# Antibody contacts with a Hippea DUF4387 protein

## The starting design

The starting design is an antibody Fv modelled against a DUF4387 domain-containing protein from Hippea. All structures and binding effects here are computed, not measured.

Target: MRLKEAVKVLRSKNAGVWHITIDIVFKSEELYERAKLRLNRDFFKKLYKREDLMYFECDGINTLKVSFLRDASAGSLSDTDCLGANFYIPLLDVEI

Starting Fv: VH: EVQLLESGGGLVQPGGSLRLSCAASGFALYLRALSWVRQAPGKGLEWVSTISSVGGDTYDAESVKGRFTISRDNSKNTLYLQMNSLRAEDTAVYYCAKVKKIKINDLVHRWFDPWGQGTLVTVSS VL: QSALTQPRSVSGSPGQSVTISCTGTRSDIGGLTLVSWYQQHPGKAPKVIIYDTSNRPSGVPDRFSGSKSGNTASLTISGLQAEDEADYYCSATHGTEDLFGGGTKVTVL

A model of the two together, with the target as the first chain:
Amino acid sequence: MRLKEAVKVLRSKNAGVWHITIDIVFKSEELYERAKLRLNRDFFKKLYKREDLMYFECDGINTLKVSFLRDASAGSLSDTDCLGANFYIPLLDVEI
Amino acid sequence: EVQLLESGGGLVQPGGSLRLSCAASGFALYLRALSWVRQAPGKGLEWVSTISSVGGDTYDAESVKGRFTISRDNSKNTLYLQMNSLRAEDTAVYYCAKVKKIKINDLVHRWFDPWGQGTLVTVSS
Amino acid sequence: QSALTQPRSVSGSPGQSVTISCTGTRSDIGGLTLVSWYQQHPGKAPKVIIYDTSNRPSGVPDRFSGSKSGNTASLTISGLQAEDEADYYCSATHGTEDLFGGGTKVTVL
């Protein structure tokens, strides 16, 4: 089952000028727990190539969250995604 | 809906043994951490033992370590607590509970939701 | 002796607010990080009313609120009602252990 089929929210956004947050809200507790068999901090560190990636699990709301430093600051000349809105895309087809 | 139903409580002599059961419904037991928490009559809550979701690692309170063993049978969707070398201070209502957590990198906070209704264990001559 | 200290009882009249404290007492516990709170009516199983220090599960009235400052967590019940008369326990995680406070009886006058 692909991750995009299991979530009701999968989105990224800027957290200040230098950080991205990605929220992954699952449709059910069962899907959330199934996803965690595959998804963990090391998985996200490898996917986004960030050693200092912050990783959150919240069972109360069936949510995984990650936060990490951007390669280019929001709105700078090197920035190809000034709102940070496309960082979730590598997650869409992850098998869970 | 998630339901937990304890059974197996009763009267037992000091030094005796008893096995408690907790039948789970509404979720797959192997995906969840589960705990036993007890409450002596007129007293507060005391954590007893936890079995983790993956791999089945177990953690016991010092007061019961070596005497109590938490386990589960995934084919029956049932959690167990084997209690050996029972003492008068083990007299309590025993609750099973589903464990939820917040994890921030390696920091973990756990809470119990939901709880079963409990089963009474009385250790008396 | 509990690793988490709570007052034995608090009381208030209907409509008033009461606050229950929960303080870490073991020397190997640096400061409380996150706490949960449980309500228990006589003869009933405990029910979680606050997790992650300040979050309410679905179905818990908003008159229950939680907070933390330093090594002390607090549960506040505003607009006190007769049905709030119960025992209340705080809980915290320390390594592989789950710790409970000794409990606080809330009496509605």
């Amino acid at each position: 089952m692909r991750l995009k089929e299991a979530v009701k929210v999968l989105r990224s956004k800027n957290a200040g000028v230098w950080h991205i947050t990605i929220d992954i809200v699952f449709k059910s507790e069962e899907l959330y727990e199934r996803a965690k068999l595959r998804l963990n901090r090391d998985f996200f560190k490898k996917l986004y190539k960030r050693e200092d990636l912050m990783y959150f699990e919240c069972d109360g709301i069936n949510t995984l969250k990650v936060s990490f430093l951007r390669d280019a600051s929001a709105g700078s000349l090197s920035d190809t995604d000034c709102l940070g809105a496309n960082f979730y895309i590598p997650l869409l087809d992850v098998e869970i | 809906e998630v339901q937990l139903l304890e059974s197996g409580g009763g009267l037992v002599q000091p030094g005796g043994s008893l096995r408690l059961s907790c039948a789970a419904s509404g979720f797959a037991l192997y995906l969840r951490a589960l705990s036993w928490v007890r409450q002596a009559p007129g007293k507060g809550l005391e954590w007893v033992s936890t079995i983790s979701s993956v791999g089945g690692d177990t953690y016991d309170a010092e007061s019961v370590k070596g005497r109590f063993t938490i386990s589960r049978d995934n084919s029956k969707n049932t959690l167990y607590l084997q209690m050996n070398s029972l003492r008068a201070e083990d007299t309590a209502v025993y609750y099973c509970a589903k464990v939820k957590k917040i994890k921030i990198n390696d920091l973990v906070h756990r809470w119990f939701d939901p709880w079963g209704q409990g089963t009474l264990v009385t250790v008396s001559s | 002796q509990s690793a988490l200290t709570q007052p034995r009882s608090v009381s208030g009249s209907p409509g008033q607010s009461v606050t229950i404290s929960c303080t870490g007492t073991r020397s190997d516990i640096g400061g409380l990080t996150l706490v949960s709170w449980y309500q228990q009516h006589p003869g009933k199983a405990p029910k979680v009313i606050i997790y992650d220090t300040s979050n309410r599960p679905s179905g818990v009235p908003d008159r229950f609120s939680g907070s933390k400052s330093g090594n002390t967590a607090s549960l506040t019940i505003s607009g006190l009602q007769a049905e709030d008369e119960a025992d209340y326990y705080c809980s915290a995680t320390h390594g592989t252990e789950d710790l409970f406070g000794g409990g606080t009886k809330v009496t509605v006058l």

Numbering is sequential along each chain. Heavy CDR-H3 runs along the target strand from Met54 to Cys58 and on to Asp59, pairing backbone to backbone. Heavy Leu31 and Val54 rest against the target's helical face, where heavy Arg32 and Lys98 meet acidic side chains. Heavy Trp111 and light Tyr51 cover target Gly60.

Each candidate is built on the incumbent, the best design so far, and compared with it.

## The helical face and the strand edge

For heavy Arg32Asn with Asn105His, the predicted binding verdict is unfavorable. Neutral Asn32 gives up arginine's salt bridges to target Glu29 and Glu33. His105 still hydrogen-bonds to target Arg41 and pairs backbones with Tyr55, but loses Met54 and asparagine's side-chain bond to the Tyr55 backbone. Either change could be responsible.

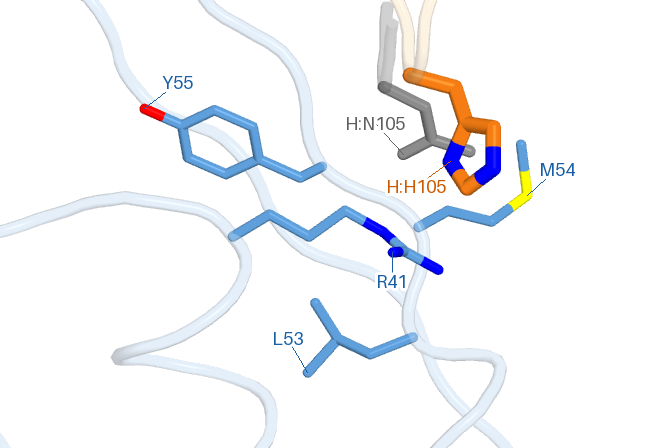
Heavy Asn105His beside target Arg41, Met54 and Tyr55, with the old side chain gray, the new one orange and target residues blue. Here and below, any dashes link polar atoms that lie close in one sampled model; the discussion ignores those that don't recur across predictions.

Heavy Leu31Asp, Val54Leu and Lys98Leu together are predicted to impair binding severely. No reliable pose emerges, so only the old contacts offer clues. The changes put an acid where leucine lay against target Glu33 and Leu37, enlarge another Leu37 contact, and remove a charge partner for Glu29.

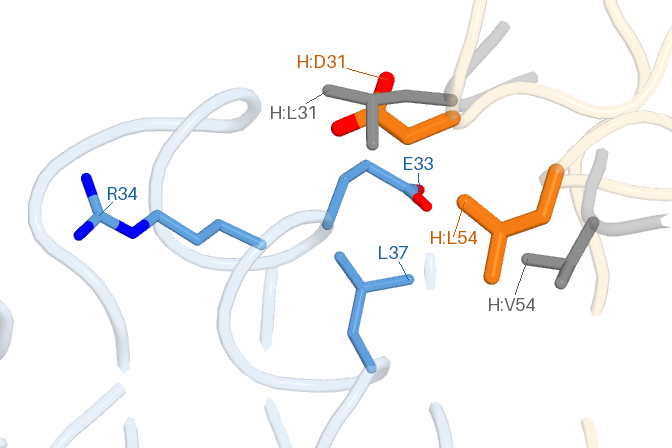
Heavy Leu31Asp and Val54Leu with target Glu33, Arg34 and Leu37.

## CDR-H3 along target Phe56 to Asp59

Heavy Gly55Arg with Lys101Ser comes next, and it hardly moves predicted binding. Heavy position 55 makes no lasting contact either way. Ser101 loses the salt bridge to target Glu57, but avoids the like charge of Lys36, keeps the backbone bonds to Asp59 and adds a side-chain hydrogen bond there. These effects may cancel.

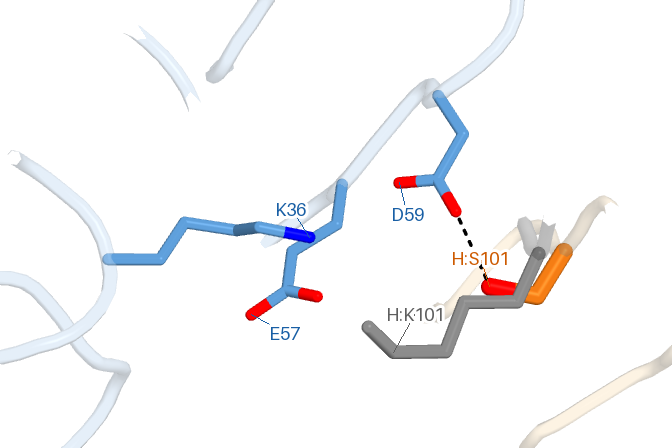
Heavy Lys101Ser with target Lys36, Glu57 and Asp59.

The heavy Val99Leu, Lys100Arg, Lys101Arg mutant is expected to bind less avidly than the incumbent. Leu99 only grazes target Asp59, as valine does. Arg101 reproduces lysine's contacts, and Arg100 adds a salt bridge to target Glu29. The contacts do not explain the decline.

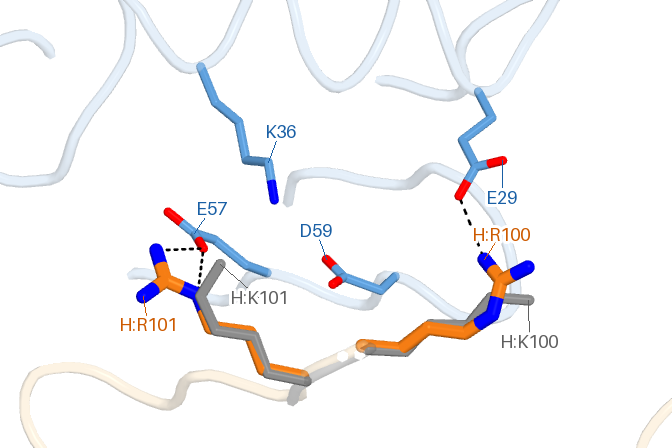
Heavy Lys100Arg and Lys101Arg with target Glu29, Lys36, Glu57 and Asp59.

For heavy Lys103Arg with Ile104Val, the computed verdict is neutral. Arg103 keeps the backbone bond to target Glu57, adds a salt bridge to it and reaches Tyr55. The smaller Val104 still lies against target Phe56. The extra contacts bring the pair no net benefit.

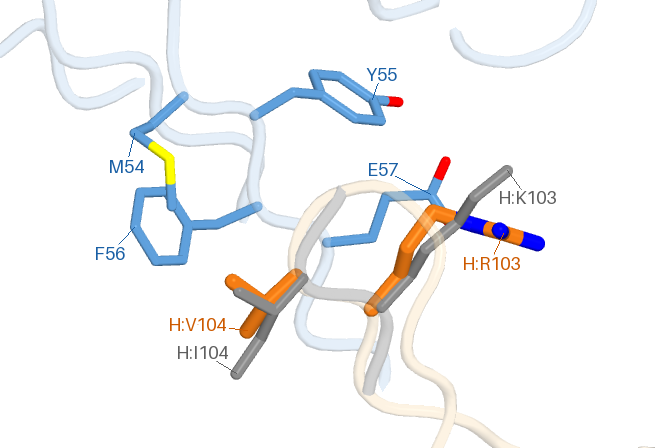
Heavy Lys103Arg and Ile104Val with target Tyr55, Phe56 and Glu57.

Heavy Lys101Gln with Ile104Val is predicted to impair binding. Val104 again holds target Phe56, so suspicion falls on Gln101, which trades the Glu57 salt bridge for a hydrogen bond. Charge alone is an incomplete explanation, since serine is tolerated here. Glutamine lacks serine's side-chain bond to target Asp59, which may matter.

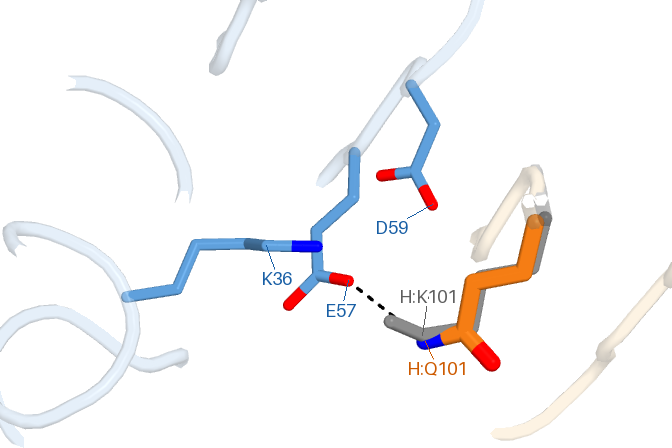
Heavy Lys101Gln with target Lys36, Glu57 and Asp59.

Heavy Ala33Ile with Lys101Gly, when modelled, weakens binding sharply. The complex cannot be placed with confidence. Glycine offers target Glu57 and Asp59 no side chain and may loosen the paired backbone. Heavy Ala33 has no stable target contact, but isoleucine could crowd the antibody's own loops.

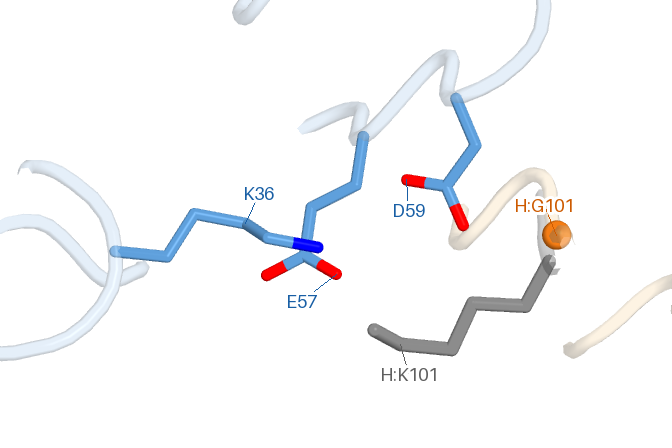
Heavy Lys101Gly with target Lys36, Glu57 and Asp59.

The heavy Lys101Ile, Lys103Tyr mutant is expected to bind far less avidly than the incumbent. It too lacks a dependable pose. The original lysines flank target Glu57, and replacing them with greasy, uncharged side chains plausibly suits this acidic stretch poorly.

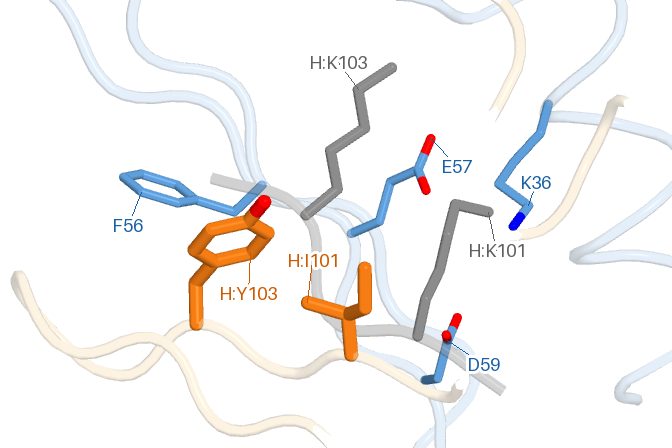
Heavy Lys101Ile and Lys103Tyr with target Lys36, Phe56, Glu57 and Asp59.

## The heavy loops and the rim of the site

For heavy Ala28Thr with Ala33Gly, the predicted verdict is favorable. Thr28 brings a hydroxyl to the helical face and brushes target Glu30, where alanine makes no lasting contact. Gly33 stays off the target and might help the loop settle, though the credit cannot be divided. This candidate becomes the incumbent.

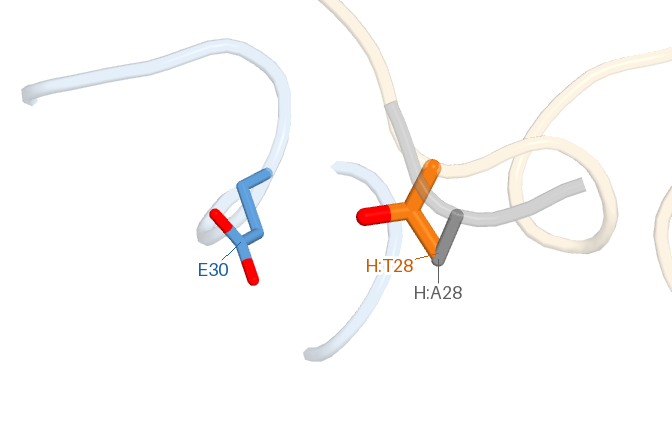
Heavy Ala28Thr with target Glu30.

Heavy Gly55Glu with Ile102Leu is predicted to improve binding. In the incumbent, Ile102 only skims target Glu57 and Cys58, whereas leucine, branching farther from the backbone, sits against Cys58. Heavy Leu31 also gains contact with target Leu37, and heavy Trp111 with Asp59. Glu55 makes no stable contact, so snugger packing is a plausible cause. Both changes carry forward.

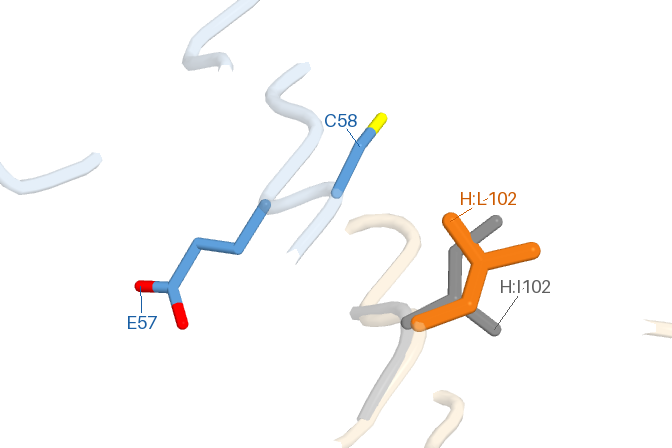
Heavy Ile102Leu with target Glu57 and Cys58.

Heavy Arg32Asp with Lys103His, once modelled, impairs binding badly. No trustworthy pose results. Arg32 by now bridges target Glu29, Glu33 and Asp59, so an acid there probably turns attraction into repulsion. Histidine also replaces the lysine lying along target Glu57 and may add to the loss.

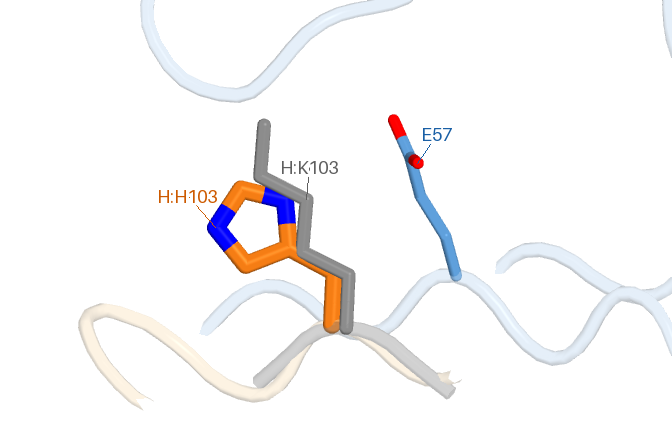
Heavy Lys103His with target Glu57.

The heavy Thr28Ser, Ile104Val mutant is expected to bind about as well as the incumbent. Ser28 loses threonine's light touch on target Glu30 and Arg34, while Val104 keeps Phe56. Trimming a methyl group at each site seems to cost little, and the incumbent stays.

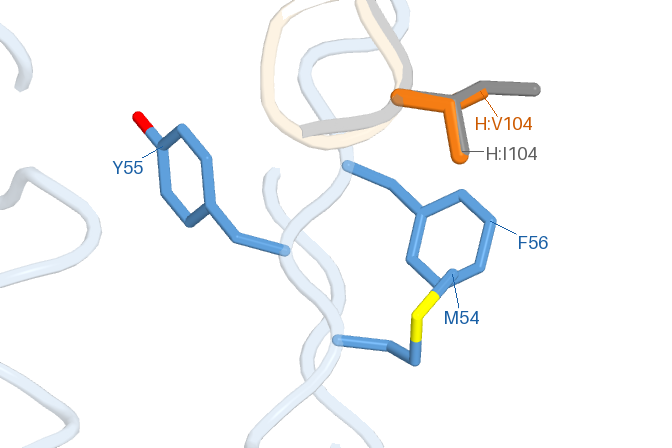
Heavy Ile104Val with target Met54, Tyr55 and Phe56.

For heavy Leu34Met and His109Phe with light Thr33Met, the computed verdict is favorable. None of these positions has a lasting target contact before or after, so any effect is presumably indirect, perhaps through loop support. All three carry forward. In the new incumbent, heavy Thr28 hydrogen-bonds to target Glu30 and Arg34.

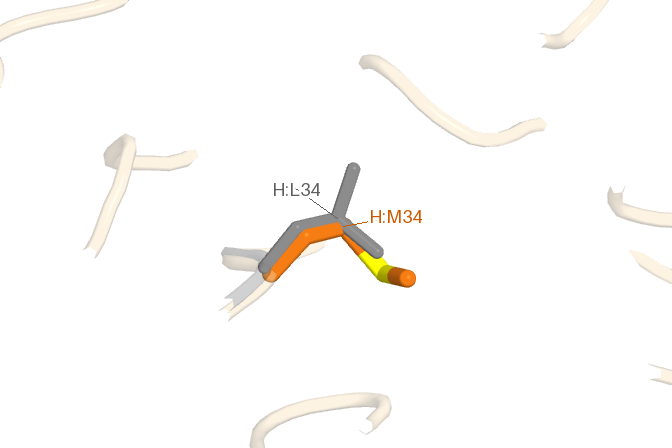
Heavy Leu34Met, with no target residue near enough to draw.

## The acidic patch and the strand contacts

Heavy Lys98Tyr, Lys100Arg and Asn105Val together are predicted to impair binding greatly. Tyr98 drops the salt bridge to target Glu29, and Arg100 forms one there but leaves Asp59. Val105 keeps target Met54 and the Tyr55 backbone pairing, but has no amide to bond with Arg41 or Tyr55. Heavy Phe27 gains contact with target Glu30 and Glu33, while heavy Thr28 loses its hydrogen bonds and heavy Arg32 its Asp59 bridge. This suggests a wider shift in the fit.

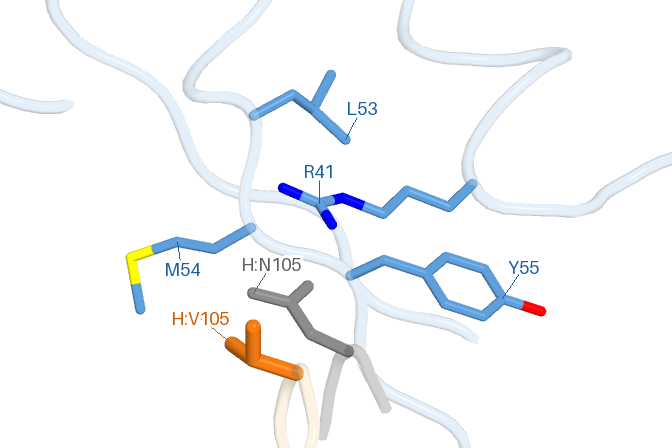
Heavy Asn105Val with target Arg41, Met54 and Tyr55.

Heavy Arg32Asp with Asn105Gly, in the model, weakens binding heavily. Asp32 sits near the like charges of target Glu29 and Glu33, and Gly105 retains only the backbone bond to Tyr55. Heavy Thr28 loses its bond to target Arg34. A new salt bridge from heavy Asp106 to target Arg41 apparently cannot compensate.

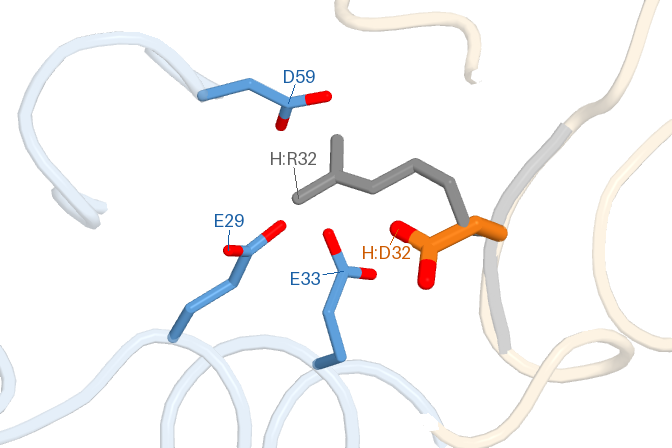
Heavy Arg32Asp with target Glu29, Glu33 and Asp59.

The heavy Leu31Asn, Arg32Lys mutant is expected to bind less avidly than the incumbent. Asn31 merely grazes target Glu33, Arg34 and Leu37, which leucine covers. Lys32 bridges to target Glu30 in place of Glu29, Glu33 and Asp59, and heavy Thr28 loses its hydrogen bonds. Arginine's broad guanidinium group may span these acids in a way lysine cannot.

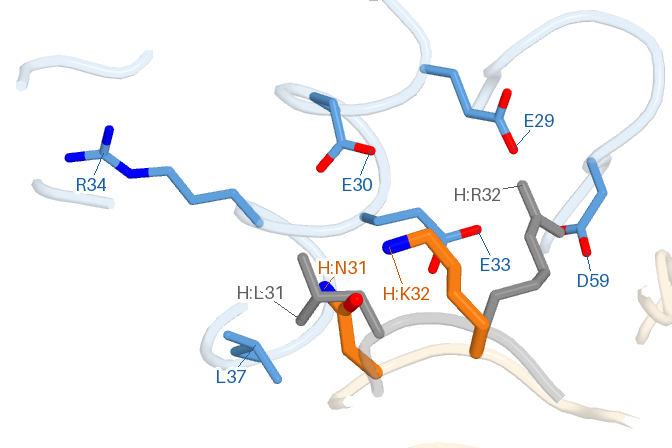
Heavy Leu31Asn and Arg32Lys with target Glu29, Glu30, Glu33, Arg34, Leu37 and Asp59.

For heavy Lys101Tyr with Lys103Arg, the predicted verdict is unfavorable. Tyr101 lies against target Glu57 and Asp59 and hydrogen-bonds to Lys36 and Glu57, but forfeits the incumbent's salt bridges to Glu57 and Asp59. Arg103 repeats its earlier contacts, and heavy Thr28 loses its bond to target Arg34. Position 101 is the likelier cause, since Arg103 is tolerated in an earlier pairing.

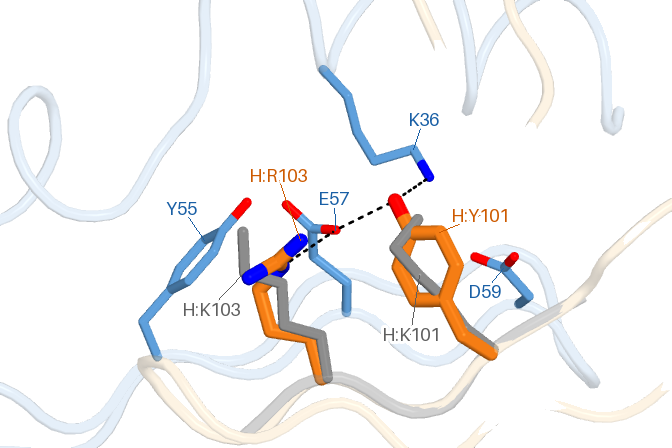
Heavy Lys101Tyr and Lys103Arg with target Lys36, Tyr55, Glu57 and Asp59.

## The final design

The best design carries heavy Ala28Thr, Ala33Gly, Leu34Met, Gly55Glu, Ile102Leu and His109Phe, plus light Thr33Met. It is predicted to bind far better than the start, with a confidently modelled interface.

Final Fv: VH: EVQLLESGGGLVQPGGSLRLSCAASGFTLYLRGMSWVRQAPGKGLEWVSTISSVEGDTYDAESVKGRFTISRDNSKNTLYLQMNSLRAEDTAVYYCAKVKKLKINDLVFRWFDPWGQGTLVTVSS VL: QSALTQPRSVSGSPGQSVTISCTGTRSDIGGLMLVSWYQQHPGKAPKVIIYDTSNRPSGVPDRFSGSKSGNTASLTISGLQAEDEADYYCSATHGTEDLFGGGTKVTVL

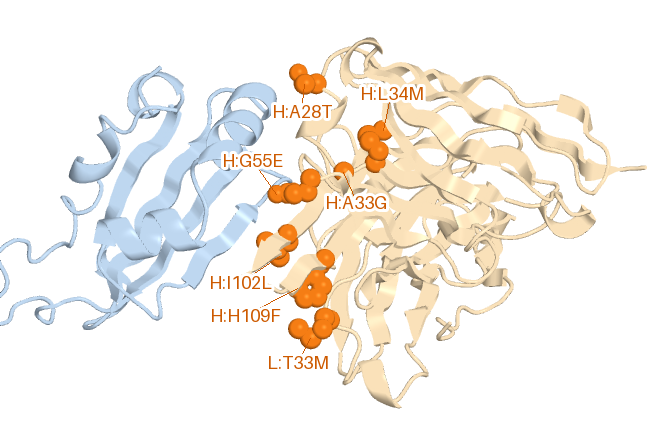
The final complex, with the target pale blue, the binder pale orange and side chains that differ from the start as orange spheres.

## What the target wants

On the helical face, the predictions favor heavy Arg32 and Lys98 against the acidic patch around target Glu29, and hydrophobic heavy Leu31 and Val54 over target Leu37. A small hydroxyl residue at heavy 28 suits the edge near target Glu30 and Arg34.

Along the strand, they favor preserving backbone pairing through heavy 101, 103 and 105. Heavy 101 suits lysine, with serine tolerated, and heavy 103 takes lysine or arginine beside target Glu57. Heavy Leu102 fits target Cys58, isoleucine or valine at heavy 104 fits Phe56, and heavy Asn105 bonds to Arg41 and Tyr55. Heavy Lys100, heavy Trp111 and light Tyr51 cover target Asp59 and Gly60.

The predictions disfavor acids at heavy 31 or 32, uncharged bulk at heavy 98 or 101, and replacing heavy Arg32 or Asn105. Every candidate combines changes, so these preferences are inferences. Extra salt bridges alone do not assure a predicted gain. The gains come with the charged core intact and with changes to packing and to positions around the rim.